# Side-chain changes in a minibinder against ThiS

The target was the thiamine biosynthesis protein ThiS from Alicyclobacillus.

Target sequence: MRIRLNGKDVSLPDGMTLRDLVRQYELDGEPVAIERNGQIVDRQAFEAEVIQDGDVIEMVRFVGGG

Starting binder sequence: MSLFEREKQRRLDRLAEEILREFRRRARAQISREEAEELVRHLKFAIHLLMRRDLRIYEGLRRTLYELLRKYGVANLIPFVEEGFRRVEAIVNQ

Predicted starting complex, target first:
Amino acid sequence: MRIRLNGKDVSLPDGMTLRDLVRQYELDGEPVAIERNGQIVDRQAFEAEVIQDGDVIEMVRFVGGG
Amino acid sequence: MSLFEREKQRRLDRLAEEILREFRRRARAQISREEAEELVRHLKFAIHLLMRRDLRIYEGLRRTLYELLRKYGVANLIPFVEEGFRRVEAIVNQ
């Protein structure tokens, strides 16, 4: 499938979750914020969110709060 | 969701779009497209987290944004960003 990630076209295997995406970019265990198609996705939902063809995903790593 | 809260959300969405549009314009006058889009991405996240009252993650994103503004030599945009957050917060707290 094809998505737009941080403004760039990316090809991914079908069936990937947002957690799989985070792991692919070596950010598993890092404080990461994800917005999918204009909606923030809570970290607890990353494993349940299956990426779809044509998704627009923004993903950033940030400084931990504390 | 009540009609009041739907209208409040529409006001917040419109304000967020205005802040981001103006910020992008100001950033693009000073730095590259790629640098400006990274800053816009962080500002957008921070605004949206503030709108959800997810304050712990919001503060982390805000700190990261300020670090990036300094890194890219556009710390002069910090007052604009702070005013933007204040305007969003004012509506959130209504």

All structures were predicted, and each outcome came from comparing computed interfaces rather than from measurement.

## Step 1: Position 41

Tyrosine in place of Arg41, on the binder's second helix, was a large predicted loss against the starting design, which served as the first template. The arginine had formed a salt bridge with target Glu58, hydrogen-bonded to the backbone of target Asn6 and rested against target Val60. With tyrosine, the binder could not be placed reliably. A rigid, neutral ring was presumably a poor substitute for a flexible cation beside that carboxylate.

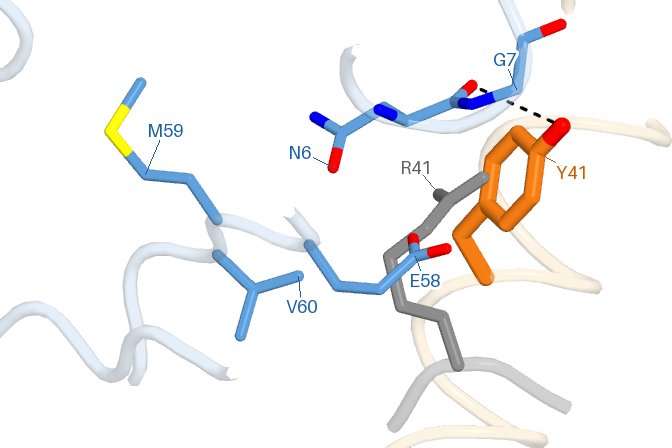
Tyrosine (orange) in place of binder Arg41 (gray), with target residues in blue, including Asn6, Glu58 and Val60. These views use one predicted model apiece and draw its polar contacts as dashes; the text follows the consensus of the predictions, so the two can differ.

## Step 2: Positions 41 and 57

A binder with glutamine in place of Arg41 and leucine in place of Ile57 underperformed heavily in silico. Glutamine removed the charge facing target Glu58, while leucine reshaped a third-helix side chain that had leaned on target Phe62. No dependable binding mode emerged, and this step alone could not apportion the damage.

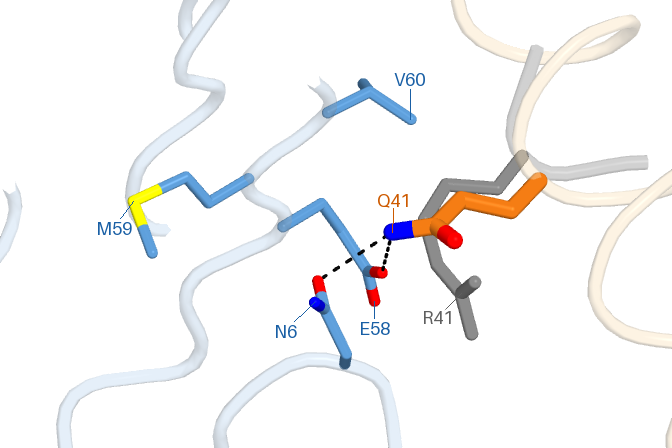
Glutamine in place of binder Arg41, near target Asn6, Glu58 and Val60.

## Step 3: Position 63

Tyrosine in place of binder Arg63 left the prediction essentially unchanged and was not kept. From the third helix, the arginine had only grazed target Val63 and Gly65, near the end of that chain. The ring settled more fully against the valine, but this extra contact apparently counted for little.

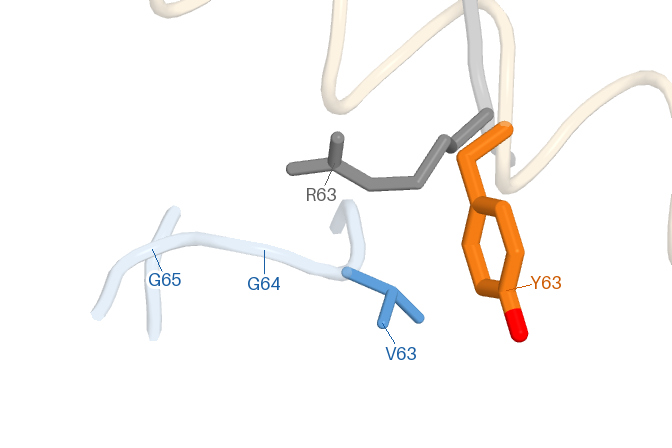
Tyrosine in place of binder Arg63, beside target Val63, Gly64 and Gly65.

## Step 4: Position 41

Glutamine in place of binder Arg41, this time alone, was disfavored by the calculation. The amide hydrogen-bonded to target Asn6 and Glu58, and binder Lys44 picked up a salt bridge to that glutamate. These apparently did not make up for arginine's own ion pair and backbone hydrogen bond. The loss was milder than in step 2, suggesting that the leucine had added to the damage there.

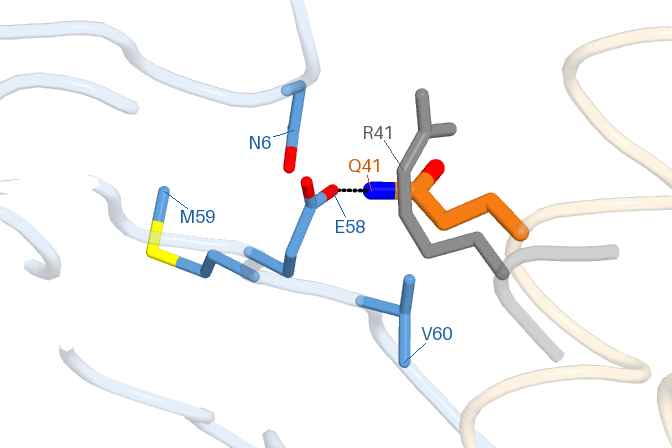
Glutamine in place of binder Arg41, with target Asn6, Glu58, Met59 and Val60.

## Step 5: Position 42

Phenylalanine in place of His42, on the binder's second helix, brought a large predicted gain. Histidine had lain against Val60 on a target strand, and phenylalanine kept that contact while extending to target Arg61. A larger, nonpolar ring probably covered the valine and the aliphatic part of the arginine better, with no polar nitrogens to take out of water. This design became the template.

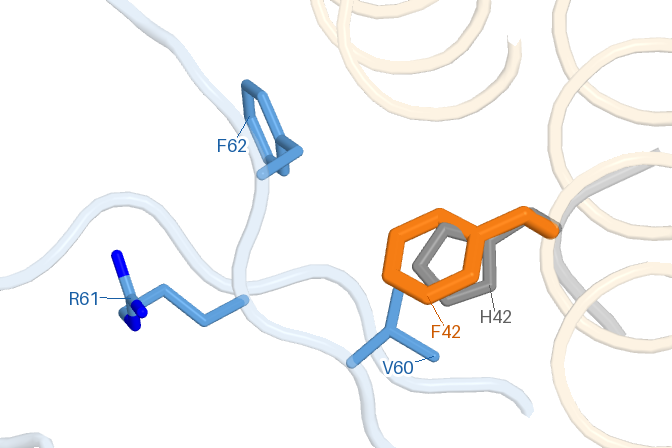
Phenylalanine in place of binder His42, beside target Val60, Arg61 and Phe62.

## Step 6: Position 52

The calculation strongly disfavored valine in place of binder Arg52. From the end of the second helix, arginine had stretched across target Ile40 and paired with target Asp42. Valine, short and uncharged, made no lasting contact, and binder Phe45 also lost touch with target Ile40. Binder Asp54 no longer sat near the like charge of target Asp42, but any relief from that repulsion was evidently too small to compensate.

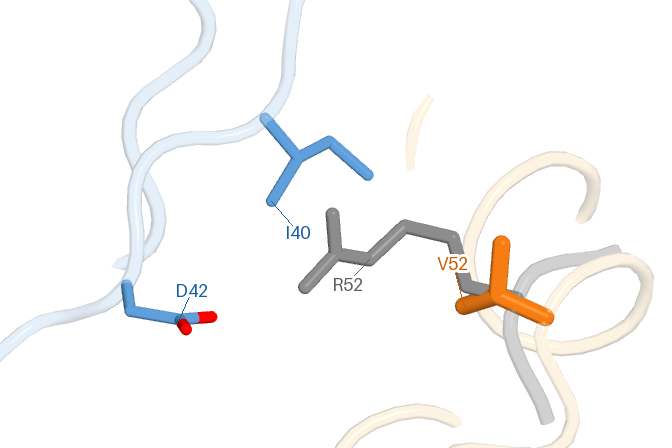
Valine in place of binder Arg52, with target Ile40 and Asp42.

## Step 7: Position 44

Arginine in place of binder Lys44 was neutral in silico, so the template kept its lysine. That second-helix lysine had formed a salt bridge with target Glu35, whereas arginine only brushed the glutamate. Since the bridge went without a clear penalty, it was probably not a mainstay of this interface.

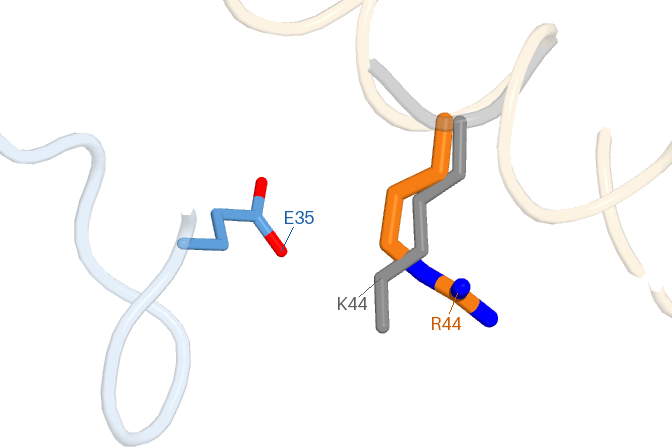
Arginine in place of binder Lys44, near target Glu35.

## Step 8: Positions 44 and 64

Combining arginine in place of Lys44 with tryptophan in place of Thr64 on the binder gave a large predicted loss. The complex had no trustworthy arrangement. Because the arginine alone had been neutral, suspicion fell on the tryptophan. The third-helix threonine had tucked against target Phe62 and hydrogen-bonded to the backbone of target Val63, a close approach that a bulky indole probably could not reproduce.

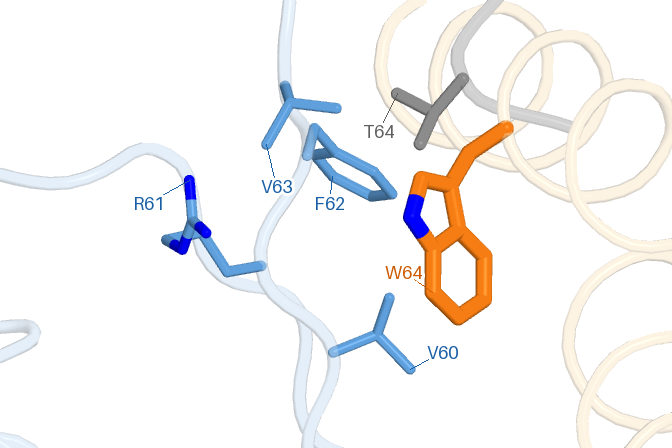
Tryptophan in place of binder Thr64, alongside target Val60 through Val63.

## Step 9: Positions 61 and 89

With valine in place of Leu61 and serine in place of Glu89, the binder outperformed the template in silico. Valine met target Phe62, as leucine had, while position 89 on the fourth helix had no persistent contact before or after. Binder Phe42 actually lost its contact with target Arg61. The contacts did not explain the gain, and neither change was tested alone. Both were carried into the new template.

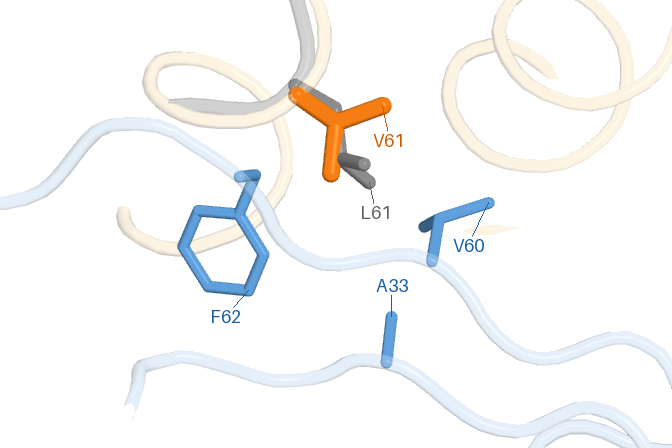
Valine in place of binder Leu61, with target Ala33, Val60 and Phe62.

## Step 10: Positions 45 and 61

Tyrosine in place of binder Phe45, together with isoleucine in place of binder Val61, was strongly disfavored by the calculation. Phe45 had sat at the center of the interface, against target Ala33, Ile34, Glu35, Ile40, Glu58 and Val60. The variant could not be docked with any certainty. A buried hydroxyl may have been costly, or the isoleucine may have crowded target Phe62, but the two effects could not be separated.

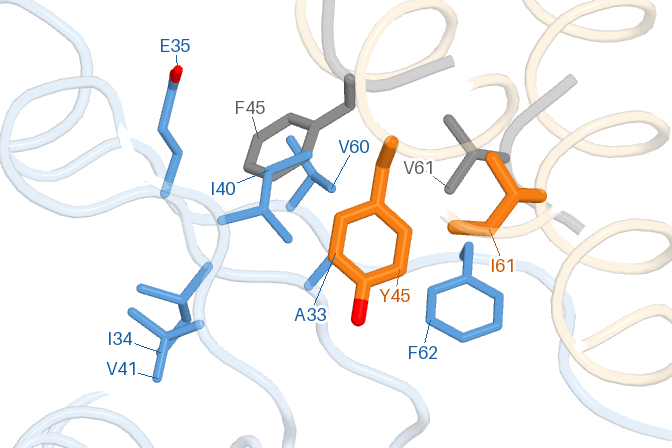
Tyrosine in place of binder Phe45 and isoleucine in place of binder Val61, near target Ala33, Glu35, Ile40, Val60 and Phe62.

## Step 11: Position 45

Glycine in place of binder Phe45 underperformed by a wide margin in silico. Without the ring that had covered the target's strands, the prediction found no convincing complex. Glycine probably left a hollow in the middle of the interface, and its flexibility may also have weakened the second helix.

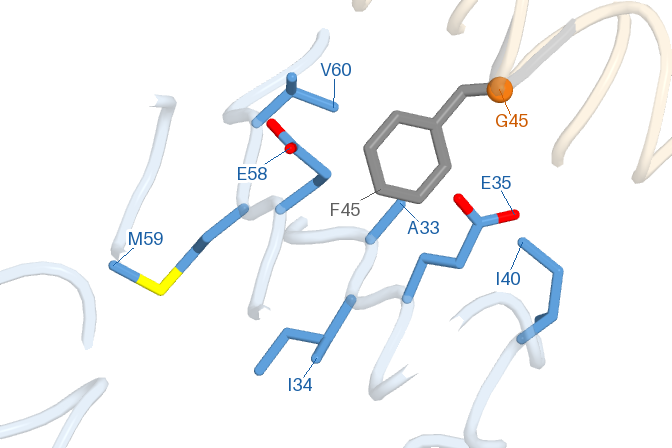
Glycine in place of binder Phe45, overlaid on the template's pose, with target Ala33, Glu35, Glu58 and Val60.

## Step 12: Positions 49 and 57

Phenylalanine in place of binder Leu49 and tyrosine in place of binder Ile57 together produced a predicted loss. Position 49 switched from target Ile40 to Ala33, while the tyrosine stayed on target Phe62. Binder Glu34 gained a salt bridge with target Lys8, but the hydrogen bonds from binder Arg41 to target Asn6 and from binder His48 to target Glu35 disappeared, and binder Arg52 came off target Ile40. One or both rings may have nudged the helix out of position.

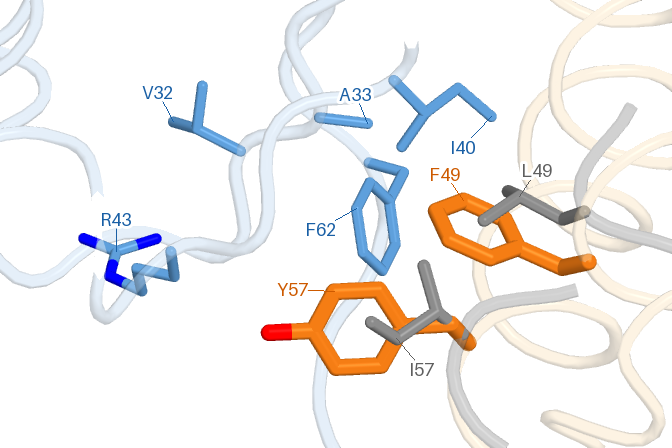
Phenylalanine in place of binder Leu49 and tyrosine in place of binder Ile57, near target Ala33, Ile40 and Phe62.

## Step 13: Positions 44 and 67

The calculation was indifferent to arginine in place of binder Lys44 paired with methionine in place of binder Glu67. Arginine again gave up the salt bridge to target Glu35. Methionine, on the third helix, lay against target Val63, which the glutamate had scarcely reached. As in step 3, more contact with that valine brought no evident benefit, and neither change was kept.

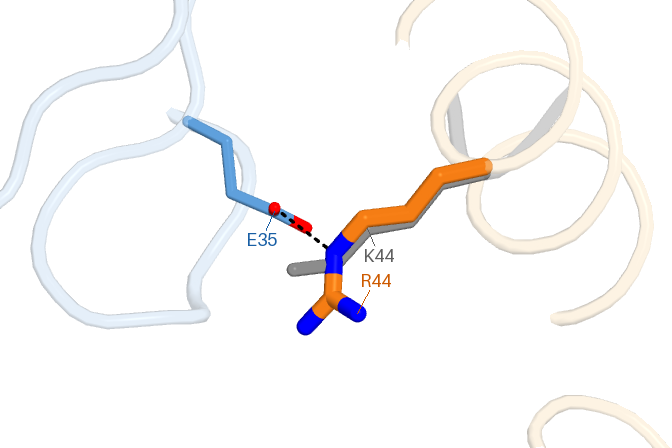
Arginine in place of binder Lys44, shown with target Glu35.

## Step 14: Position 45

A large predicted loss followed from serine in place of binder Phe45. As with glycine, the binder's position on the target became uncertain. A small polar side chain could presumably neither fill the space left by the ring nor complement nonpolar target residues such as Ala33 and Val60.

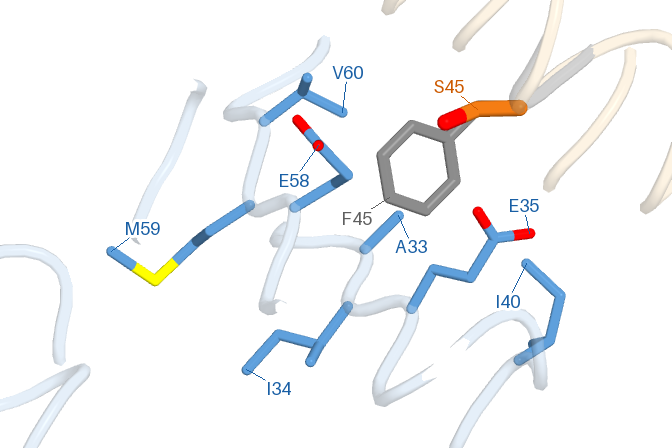
Serine in place of binder Phe45, overlaid on the template's pose, with target Ala33, Glu35, Glu58 and Val60.

## Step 15: Position 64

Methionine in place of binder Thr64 underperformed the template in silico. It touched target Phe62 and Val63, but had no hydroxyl to maintain the hydrogen bond to the valine's backbone. That bond, or threonine's compactness, seemed to be worth more than added hydrophobic contact.

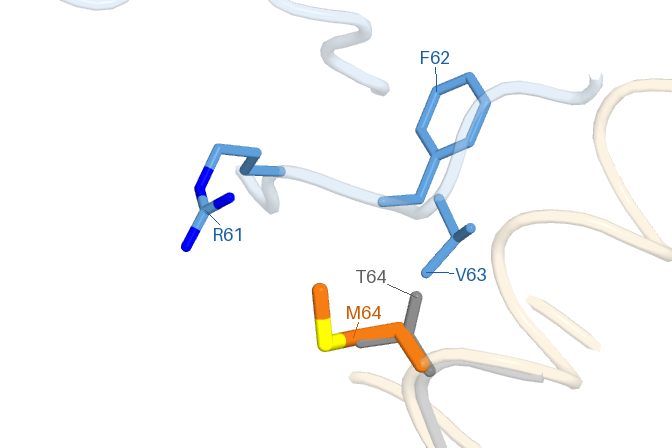
Methionine in place of binder Thr64, beside target Arg61, Phe62 and Val63.

## Step 16: Position 48

Asparagine in place of His48, on the binder's second helix, was disfavored by the calculation. Both residues hydrogen-bonded to target Glu35 and rested on target Ile40, so the contacts offered no explanation. The larger imidazole may simply have covered the isoleucine better or offered better bonding geometry.

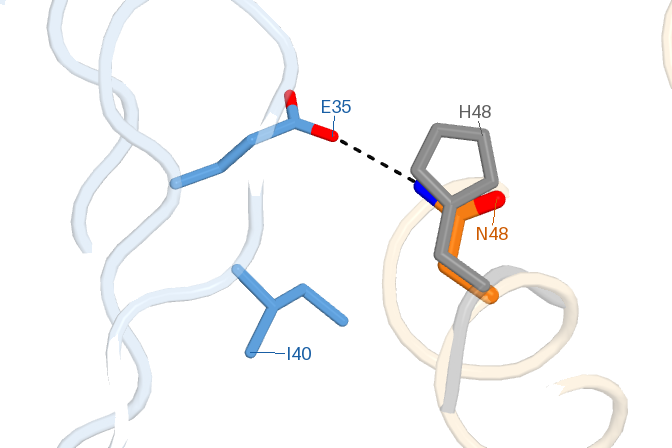
Asparagine in place of binder His48, with target Glu35 and Ile40.

## Step 17: Position 45

Isoleucine in place of binder Phe45 was a predicted gain and entered the template. It retained contact with target Glu35, Glu58 and Val60 but gave up Ala33, Ile34 and Ile40. Meanwhile, binder Lys44 came against target Glu58 and formed a salt bridge with it. Isoleucine plausibly supplied the nonpolar bulk that glycine and serine lacked, while being compact enough to let its neighbor approach the target.

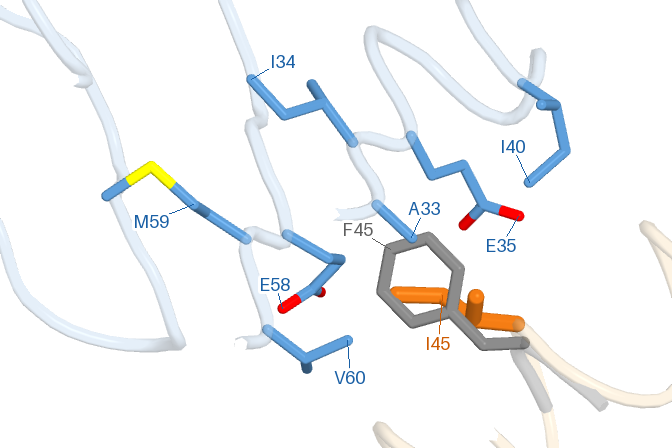
Isoleucine in place of binder Phe45, among target Ala33, Glu35, Ile40, Glu58 and Val60.

## Step 18: Positions 42 and 64

A binder carrying isoleucine in place of Phe42 and alanine in place of Thr64 underperformed in silico. Isoleucine still met target Val60, but alanine only skimmed target Arg61 through Val63 and lacked threonine's hydrogen bond. Target Val63 instead gained a backbone hydrogen bond with binder Gly60 and contact with binder Arg63. Binder Arg41, however, lost a hydrogen bond to target Asn6 and its contact with target Val60. Either change could have been responsible.

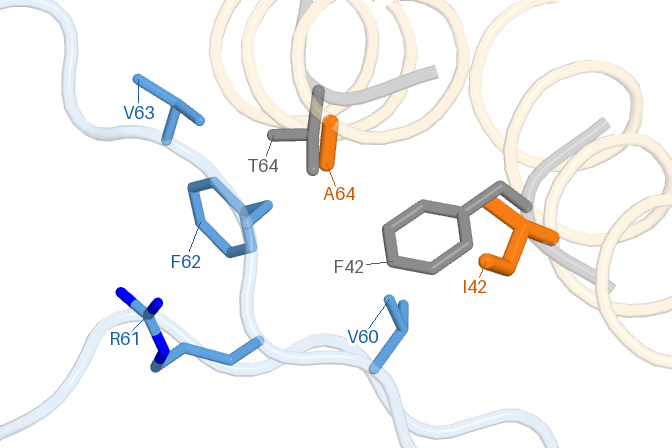
Isoleucine in place of binder Phe42 and alanine in place of binder Thr64, alongside target Val60 through Val63.

## Step 19: Position 49

The calculation disfavored isoleucine in place of binder Leu49. Both isomers lay against target Ile40, leaving no obvious cause among the contacts. Branching closer to the backbone may have fitted this spot on the second helix less comfortably.

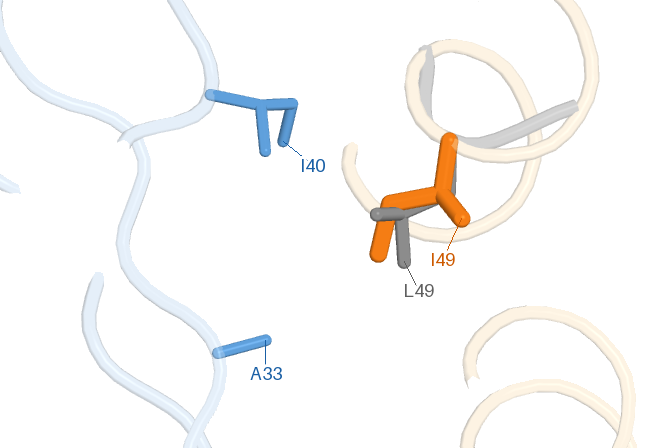
Isoleucine in place of binder Leu49, near target Ala33 and Ile40.

## The final design and the target's preferences

The best design was the template from step 17, a large predicted gain over the start. It carried phenylalanine in place of His42, isoleucine in place of Phe45, valine in place of Leu61 and serine in place of Glu89.

Final binder sequence: MSLFEREKQRRLDRLAEEILREFRRRARAQISREEAEELVRFLKIAIHLLMRRDLRIYEGVRRTLYELLRKYGVANLIPFVEEGFRRVSAIVNQ

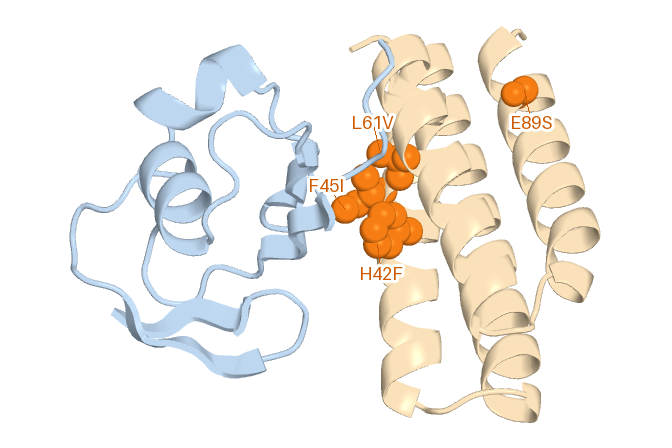
The final complex, with the target in pale blue, the binder in pale orange and side chains that differ from the start as orange spheres.

The predictions favored a second helix that presented a nonpolar center to the target's strands and the adjoining loop. That meant phenylalanine at binder position 42 and isoleucine at 45, both on target Val60, with leucine at 49 on target Ile40. Fit seemed to matter more than the breadth of contact, since isoleucine surpassed phenylalanine at 45, whereas glycine and serine were strongly disfavored.

Around that center, the predictions favored polar partners for the target's acidic residues: binder Arg41 for target Glu58 and the Asn6 backbone, binder His48 for target Glu35, and binder Arg52 for target Asp42. Binder Lys44 ended up bridging target Glu35 and Glu58, although earlier templates had tolerated arginine there. On the third helix, compact side chains at binder Ile57, Val61 and Thr64 gathered around target Phe62, with the threonine also bonding to the target's backbone. The valine's benefit was seen only together with Ser89.

The calculations argued against neutral replacements for binder Arg41 or Arg52, a very small residue at 45, asparagine at 48, isoleucine at 49 and bulky residues at 64. Additional contact with target Val63 offered no predicted advantage.